A lysine sits among aspartates on the helical face of this target, a lone positive charge in an acidic neighborhood. In the starting design it pairs with an aspartate from the antibody's light chain. Close by, a short loop offers a phenylalanine, an aspartate, a histidine and a proline. The target is a phosphohydrolase-associated domain-containing protein from Hyphomicrobiales, and the binder is an antibody Fv, made of a VH and a VL. Every structure here is a model, and every change in binding is computed, not measured.

Target sequence: MFKNLYFHDSVVVRRHAADKIVQDLFDICFSDPSIMPSEWQSGCETLDDAGRARRVADYLAGMTDNYAVREHRRLFDHTPDLA

Starting design: VH: EVQLQESGPSLVKPSQTLSLTCSVTGDSITSILWSWIRKFPGNKLEYMGYISSGGGTSYHPSLKSRISITRDTSKNQYYLQLNSVTTEDTATYYCARGIFYYWGQGTSVTVSS VL: DIVLTQSPATLSVTPGDSVSLSCRASQSIETFLHWYQQKSHESPRLLIKYASTLVSGIPSRFSGSGSGTDFTLSINSVETEDFGMYFCQQDLTFSYTFGGGTKLEIK

Numbering simply runs along each chain as shown. The lysine is the target's Lys20, and its partner is VL Asp91 in CDR-L3. The loop spans Phe76 to Pro80, where VH CDR-H1 and CDR-H3 and VL Tyr50 gather. VH CDR-H2 lies over the helix around Ile28 and the nearby Asp32.

What happens in CDR-L1 with aspartate in place of VL Glu30 and leucine in place of VL Phe32? Predicted affinity rises, and this variant becomes the best design so far, with both mutations kept. Glu30 hydrogen-bonds to the target's His16, while Asp30 rests against Arg15, an oppositely charged neighbor. Leu32 keeps Phe32's contacts with Lys20 and Pro80. Over on VH, Tyr50 and Ser58 gain hydrogen bonds to Asp27, and the Thr57 backbone gains one to Ser31. The two mutations came together, so neither can claim the gain.

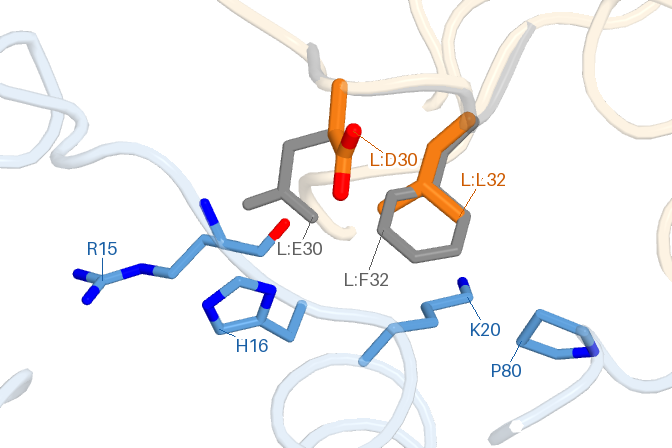
VL aspartate in place of Glu30 and leucine in place of Phe32, with the old side chains gray, the new ones orange, and the target's Arg15, His16, Lys20 and Pro80 blue. The close-ups each come from a single predicted structure, whose polar contacts are dashed; the description keeps to bonds found in a majority of the models.

Can CDR-H2 take asparagine in place of VH Gly54 together with asparagine in place of VH Ser58? The pair is computed to be unfavorable, and the best design so far stands. Gly54 offers a backbone hydrogen bond to Asp32. Asn54 instead bonds to Ser34 and leans on Ile35, while Asn58 still reaches Asp27, now at its backbone. Meanwhile VH Ser52 loses its contacts with Asp32, and VH Tyr50 its bond to Asp27. The new polar contacts probably don't make up for those lost.

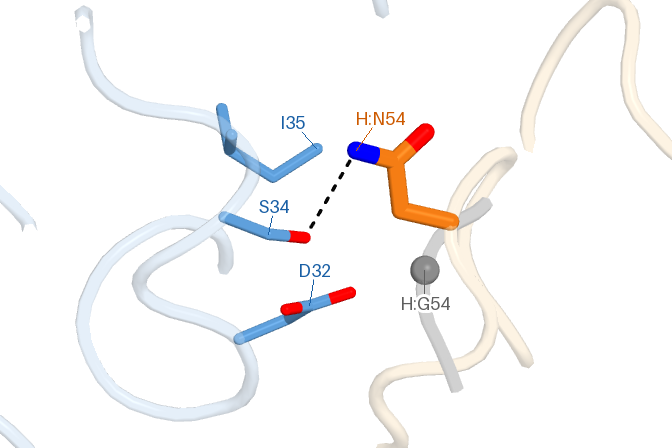
VH asparagine in place of Gly54, near the target's Asp32, Ser34 and Ile35.

Does an aromatic ring suit the tip of CDR-L1, with tyrosine in place of VL Asp30? The mutation is predicted to be neutral, so Asp30 stays. The contact moves from Arg15 to His16, a reasonable partner for an aromatic ring. The VH hydrogen bonds to Asp27 and Ser31 that appeared with the earlier CDR-L1 changes disappear again, yet the prediction hardly moves. Those bonds may therefore count for less than they seem to.

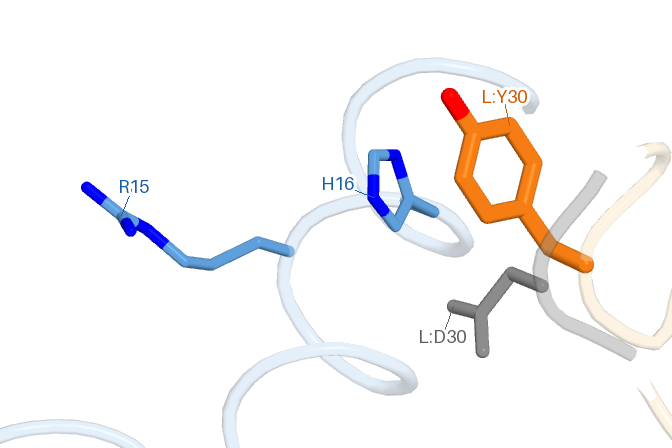
VL tyrosine in place of Asp30, near the target's Arg15 and His16.

How does VH respond to valine in place of Ile32, arginine in place of Ser52 and alanine in place of Ile99? The modelled interface deteriorates badly, and none of the three is kept. In the best design so far, Ile32 in CDR-H1 covers Leu75, Phe76 and Asp77. Ser52 in CDR-H2 bonds to Asp32 and touches Ile28, and the Ile99 backbone in CDR-H3 bonds to Asp77 and His78. For this variant the model settles on no reliable placement, so the new contacts can't be read. Two of the mutations trim nonpolar side chains, which may weaken the grip on the loop, but the blame can't be divided.

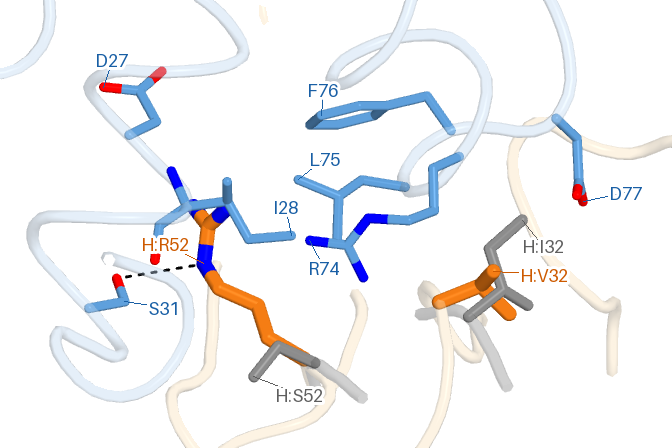
VH arginine in place of Ser52 and valine in place of Ile32, near the target's Asp27, Ile28, Ser31, Arg74, Leu75, Phe76 and Asp77.

What does the side chain of VH Thr57, in CDR-H2, contribute if alanine takes its place? Predicted affinity is higher with alanine, and this single mutation joins the best design so far. The bond to Ser31 comes from the backbone at position 57, and it is there before and after. That explains why the threonine side chain can be spared, but the contacts don't show why losing it helps.

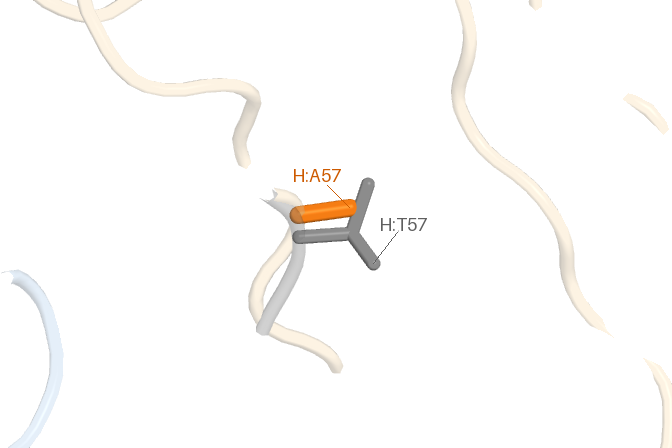
VH alanine in place of Thr57, with no target residue close enough to be drawn.

Would a larger side chain with a polar tip do better in CDR-L1, with tyrosine in place of VL Leu32? Predicted affinity falls, and leucine stays. Both residues touch Lys20 and Pro80, so the local contacts look alike. The visible losses are on the other chain, where VH Tyr50 and Ser58 give up hydrogen bonds to Asp27 and Ile28. Tyrosine's extra bulk may shift how the binder sits, though the contacts don't prove it.

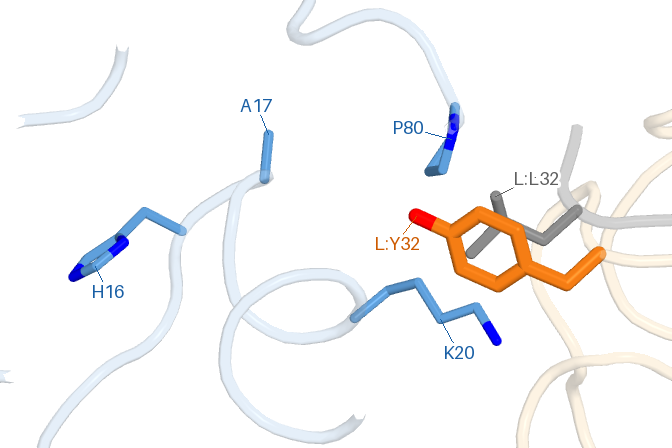
VL tyrosine in place of Leu32, near the target's His16, Ala17, Lys20 and Pro80.

Is there room in CDR-H2 for isoleucine in place of VH Gly56? The mutation is predicted to be strongly deleterious, and glycine remains. Gly56 only grazes Ser31 and Asp32, and with isoleucine the model finds no dependable pose. This is the only change in the variant, so the drop belongs to it. A bulky side chain where there was none probably crowds this close approach.

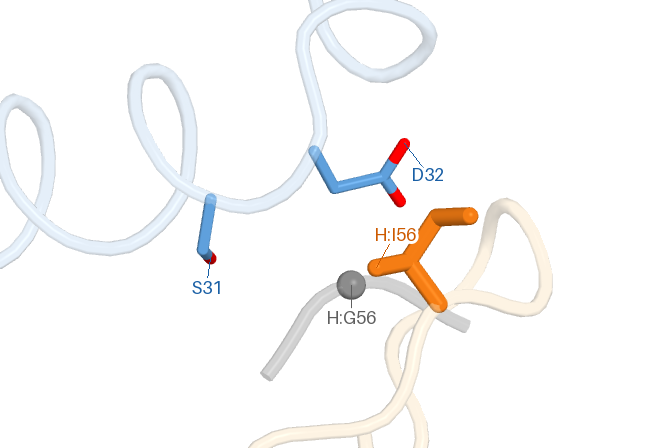
VH isoleucine in place of Gly56, near the target's Ser31 and Asp32.

What if tryptophan stands in place of VH Tyr50, isoleucine in place of VL Leu32 and arginine in place of VL Leu92? Taken together, they leave predicted affinity about where it was, and none is carried forward. Tyr50 bonds to Asp27 and the Ile28 backbone; Trp50 trades those bonds for broader packing on the same two residues. Ile32 keeps Lys20 but drops Pro80. Arg92, in CDR-L3, skims Lys20 where Leu92 skimmed Gln23. Gains around VH Leu33 and Phe100 are offset by losses at VH Ser58 and Ile99. Large aromatic rings seem tolerated at VH 50, but three changes at once could hide opposing effects.

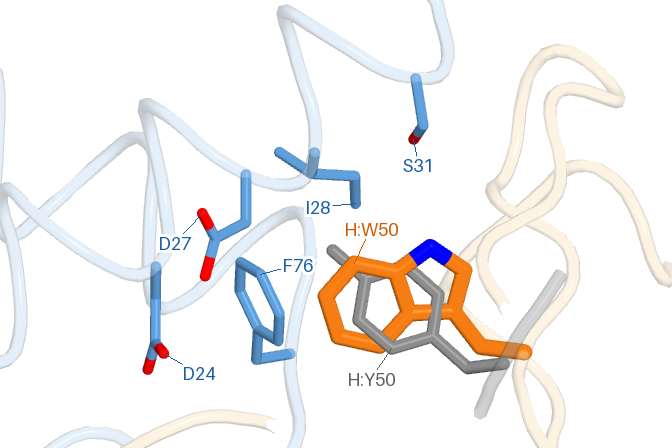
VH tryptophan in place of Tyr50, near the target's Asp24, Asp27, Ile28, Ser31 and Phe76.

How do the CDR3 loops take isoleucine in place of VH Gly98, asparagine in place of VL Thr93 and asparagine in place of VL Phe94? The variant is computed to be far less favorable, and all three original residues stay. Gly98 comes close to Asp77, Thr93 has no lasting contact with the target, and Phe94 lies against Gln23. No trustworthy pose emerges for the variant. Bulk at Gly98 or the lost ring at Phe94 could each be to blame, and nothing here separates them.

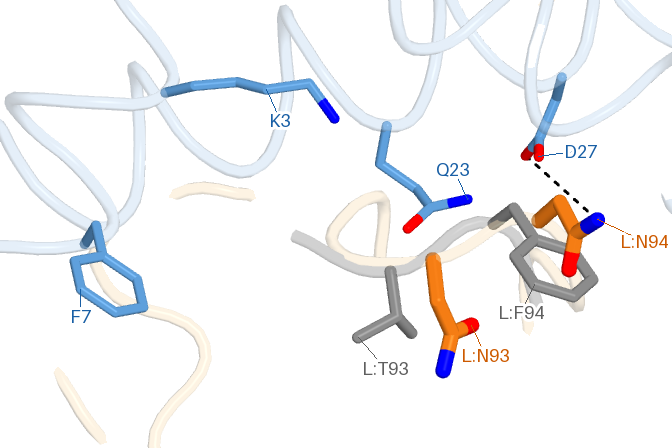
VL asparagines in place of Phe94 and Thr93, near the target's Lys3, Phe7, Gln23 and Asp27.

Does the partner of Lys20 need its charge, or will glutamine in place of VL Asp91 do? Predicted affinity drops sharply, and the aspartate stays. Asp91 forms a salt bridge with Lys20, and its backbone adds a hydrogen bond. Glutamine is polar but uncharged, so it can't form that salt bridge, and the model no longer places the binder with confidence. As the only mutation, it points to the negative charge as a likely anchor, though glutamine is also longer.

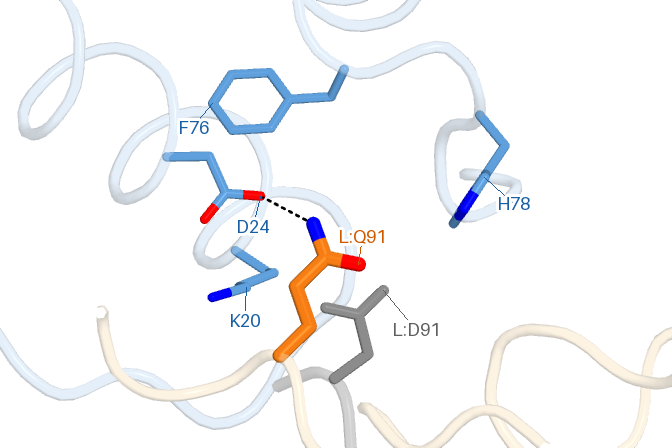
VL glutamine in place of Asp91, near the target's Lys20, Asp24, Phe76 and His78.

Could a second acid serve in CDR-L3, with aspartate in place of VL Tyr96? The modelled interface deteriorates markedly, and tyrosine is retained. Tyr96 makes light contact with Lys20 and Asp24; Asp96 holds on to nothing on the target, and VL Phe94 also loses its packing on Gln23. The swap removes an aromatic ring and puts a negative charge near Asp24, which is likely to repel it.

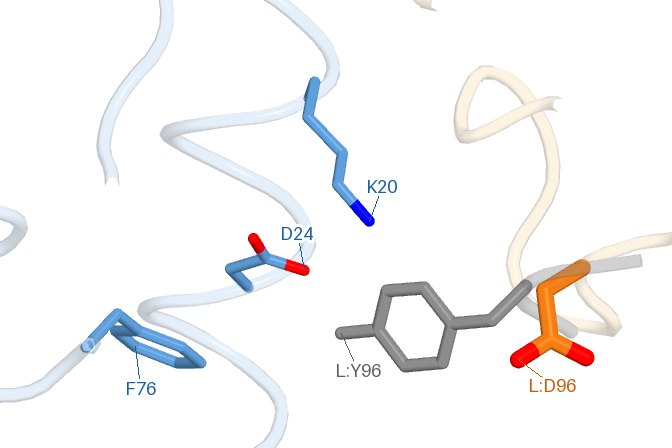
VL aspartate in place of Tyr96, near the target's Lys20, Asp24 and Phe76.

What becomes of the VL side of the loop with arginine in place of Leu32 and glutamate in place of Tyr50? This pair is predicted to be severely deleterious, and neither mutation is kept. Leu32 packs against Lys20 and Pro80, while Tyr50, in CDR-L2, covers His78, Thr79 and Pro80 and bonds to the backbone of the first two. The variant yields no reliable pose. Arginine would bring a positive charge toward Lys20, a likely problem, but the loss of Tyr50's ring may matter as much.

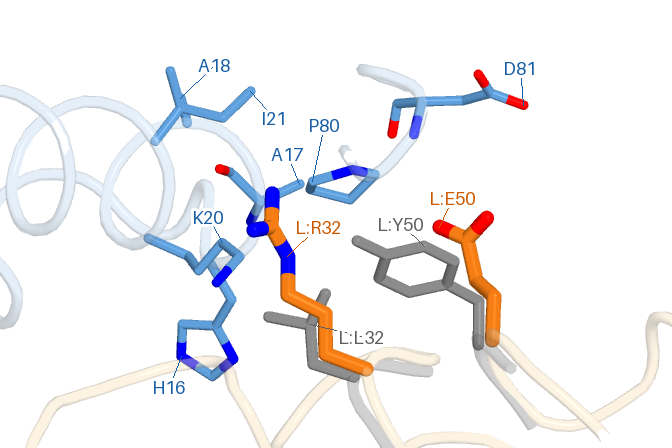
VL arginine in place of Leu32 and glutamate in place of Tyr50, with the variant laid onto the earlier design's pose near the target's His16, Ala17, Ala18, Lys20, Ile21, Pro80 and Asp81.

How does VL fare with glycine in place of Asp30, asparagine in place of Thr31 and tyrosine in place of Leu92? The modelled interface improves, and all three mutations enter the best design so far. Tyr92 packs on His16 and Asp19 and hydrogen-bonds to Asp19, where Leu92 only grazed Gln23. Asn31 now rests on Val13, Gly30 stays near His16, and VL Ser28 gains hydrogen bonds to His16. VH gives up some CDR-H3 contacts with Asp77 and His78. Tyrosine's mix of ring and polar group suits its new neighbors, but the gain belongs to the trio.

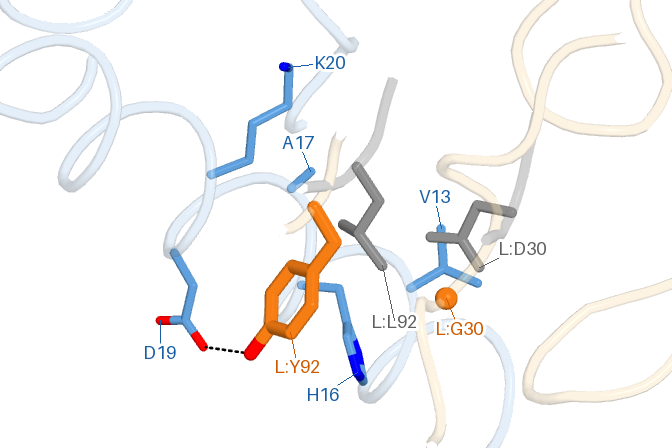
VL tyrosine in place of Leu92 and glycine in place of Asp30, near the target's Val13, His16, Ala17, Asp19 and Lys20.

Will VH accept isoleucine in place of Gly55 and tyrosine in place of Phe100? Predicted affinity is much lower, and both original residues stay. Gly55, in CDR-H2, skirts Asp32. Phe100, in CDR-H3, packs on His78 while its backbone bonds to Asp77. The variant has no dependable pose. Added bulk at Gly55 is a plausible cause, but the extra hydroxyl on residue 100 can't be excluded.

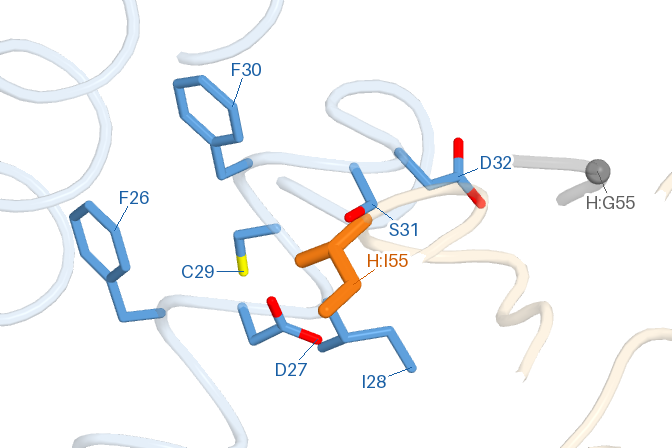
VH isoleucine in place of Gly55, with the variant laid onto the earlier design's pose near the target's Phe26, Asp27, Ile28, Cys29, Phe30, Ser31 and Asp32.

Do charges help at the tip of CDR-L1, with glutamate in place of VL Gly30 and lysine in place of VL Asn31? Together they are computed to be highly unfavorable, and the tip stays as it was. Glu30 comes near Arg15 and His16, but Lys31 loses Asn31's packing on Val13. VL Ser28 also loses its hydrogen bonds to His16, and VL Leu32 its contact there. A charged lysine is probably a poor match for nonpolar Val13, though the two effects can't be pulled apart.

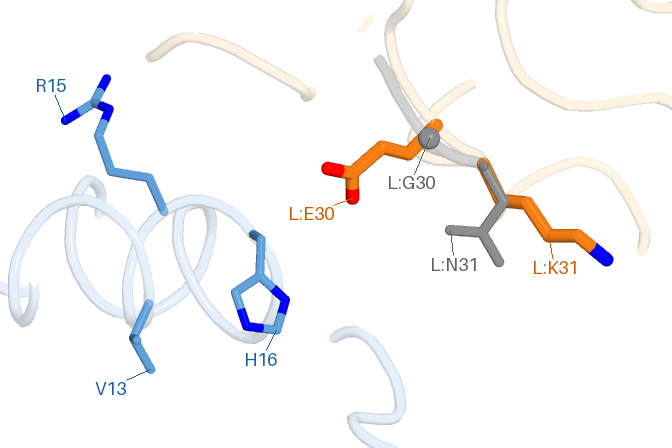
VL glutamate in place of Gly30 and lysine in place of Asn31, near the target's Val13, Arg15 and His16.

What difference do three conservative swaps make: phenylalanine in place of VH Tyr50, leucine in place of VL Ile29 and tyrosine in place of VL Phe94? Very little; the set is predicted to be neutral, and none is adopted. Phe50 loses Tyr50's bond to the Ile28 backbone but packs on both Asp27 and Ile28. Leu29 grazes His16 just as Ile29 did, and Tyr94 loses a slight contact with Asp27. Keeping size and shape similar probably limits the damage.

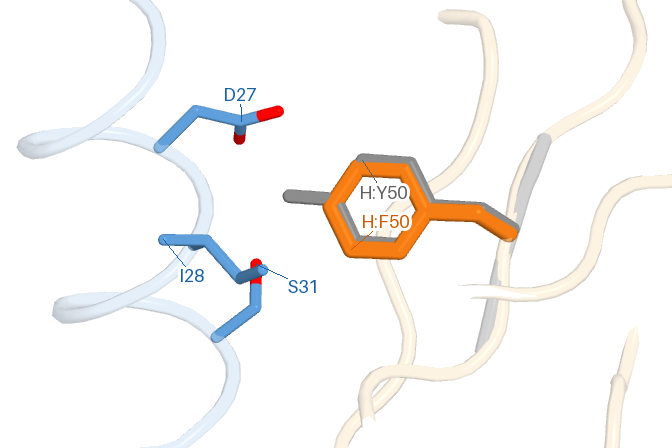
VH phenylalanine in place of Tyr50, near the target's Asp27, Ile28 and Ser31.

Is a direct hydrogen bond from CDR-L1 worth having, with asparagine in place of VL Gly30? Predicted affinity falls, and glycine stays. Asn30 does bond to His16 and pack on it, but the VL Ser28 backbone loses its own bond to that histidine. In CDR-H2, new bonds from Tyr50, Gly55 and Gly56 appear as those to Ile28 and from Ala57 to Ser31 vanish. The contacts are reshuffled rather than plainly reduced, so they don't settle why the prediction is worse.

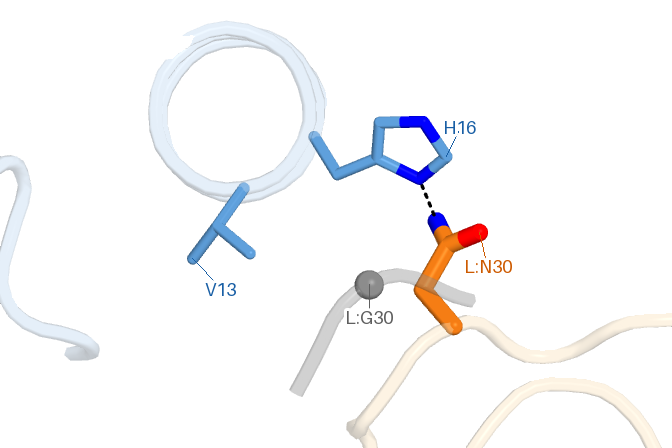
VL asparagine in place of Gly30, near the target's Val13 and His16.

And what follows from tyrosine in place of VH Phe100, phenylalanine in place of VL Asn31 and asparagine in place of VL Tyr50? Predicted affinity falls steeply, and the best design so far is unchanged. Phe100 packs on His78, Asn31 sits on Val13, and VL Tyr50 bonds to His78 and Thr79 while packing on Pro80. The model gives no confident arrangement for the variant. Asparagine lacks the ring that covers Pro80, a likely cost, but the three changes can't be told apart.

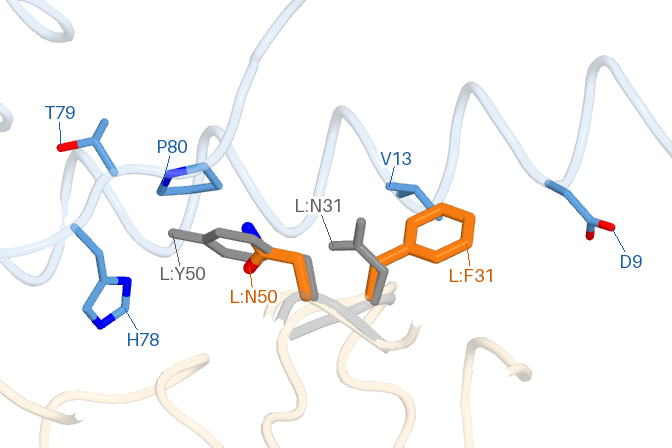
VL asparagine in place of Tyr50 and phenylalanine in place of Asn31, with the variant laid onto the earlier design's pose near the target's Asp9, Val13, His78, Thr79 and Pro80.

The overall best is therefore the variant that carries alanine at VH 57 and, on VL, glycine at 30, asparagine at 31, leucine at 32 and tyrosine at 92. Its predicted affinity is far higher than that of the starting design.

Final design: VH: EVQLQESGPSLVKPSQTLSLTCSVTGDSITSILWSWIRKFPGNKLEYMGYISSGGGASYHPSLKSRISITRDTSKNQYYLQLNSVTTEDTATYYCARGIFYYWGQGTSVTVSS VL: DIVLTQSPATLSVTPGDSVSLSCRASQSIGNLLHWYQQKSHESPRLLIKYASTLVSGIPSRFSGSGSGTDFTLSINSVETEDFGMYFCQQDYTFSYTFGGGTKLEIK

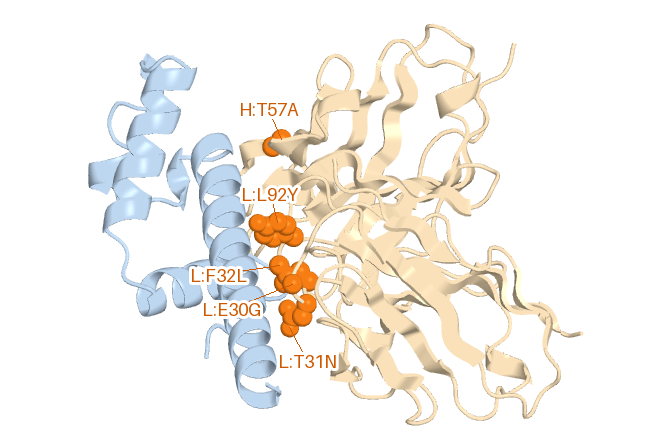
The whole final complex, with the target pale blue, the binder pale orange, and the side chains that differ from the start shown as orange spheres.

What, then, does this target want from a binder? Above all, the predictions favor a negative charge facing Lys20. VL Asp91 fills that role, and even uncharged glutamine is predicted to be costly there. Beside it, VL 96 favors tyrosine over aspartate, as might be expected so near Asp24. At VL 92, tyrosine can reach both His16 and Asp19, and it arrives with a predicted gain, though in company with two other mutations.

The loop from Phe76 to Pro80 seems to want nonpolar and aromatic cover. VH Ile32, Leu33 and Phe100 supply it from one side and VL Tyr50 from the other. Variants that change Ile32, Phe100 or VL Tyr50 are all predicted to be much worse, but always with other mutations alongside, so these positions are best treated as probably important. VL 32 favors a mid-sized nonpolar residue: leucine is preferred to tyrosine, isoleucine appears tolerable, and arginine looks risky.

Over the helix near Ile28 and Asp32, CDR-H2 should stay slim. Isoleucine at VH Gly56 is predicted to be very harmful by itself, and variants with larger residues at Gly54 or Gly55 also do worse, though never alone. Alanine is favored at VH 57, where the backbone makes the contact. VH 50 appears to accept tyrosine, tryptophan or phenylalanine.

At the tip of CDR-L1, glycine at VL 30 is favored over asparagine, and asparagine at VL 31 can rest on Val13. Lysine or phenylalanine at 31 appears only in variants that do much worse, so both call for caution. A new hydrogen bond is no guarantee of a better prediction here; what it displaces matters too.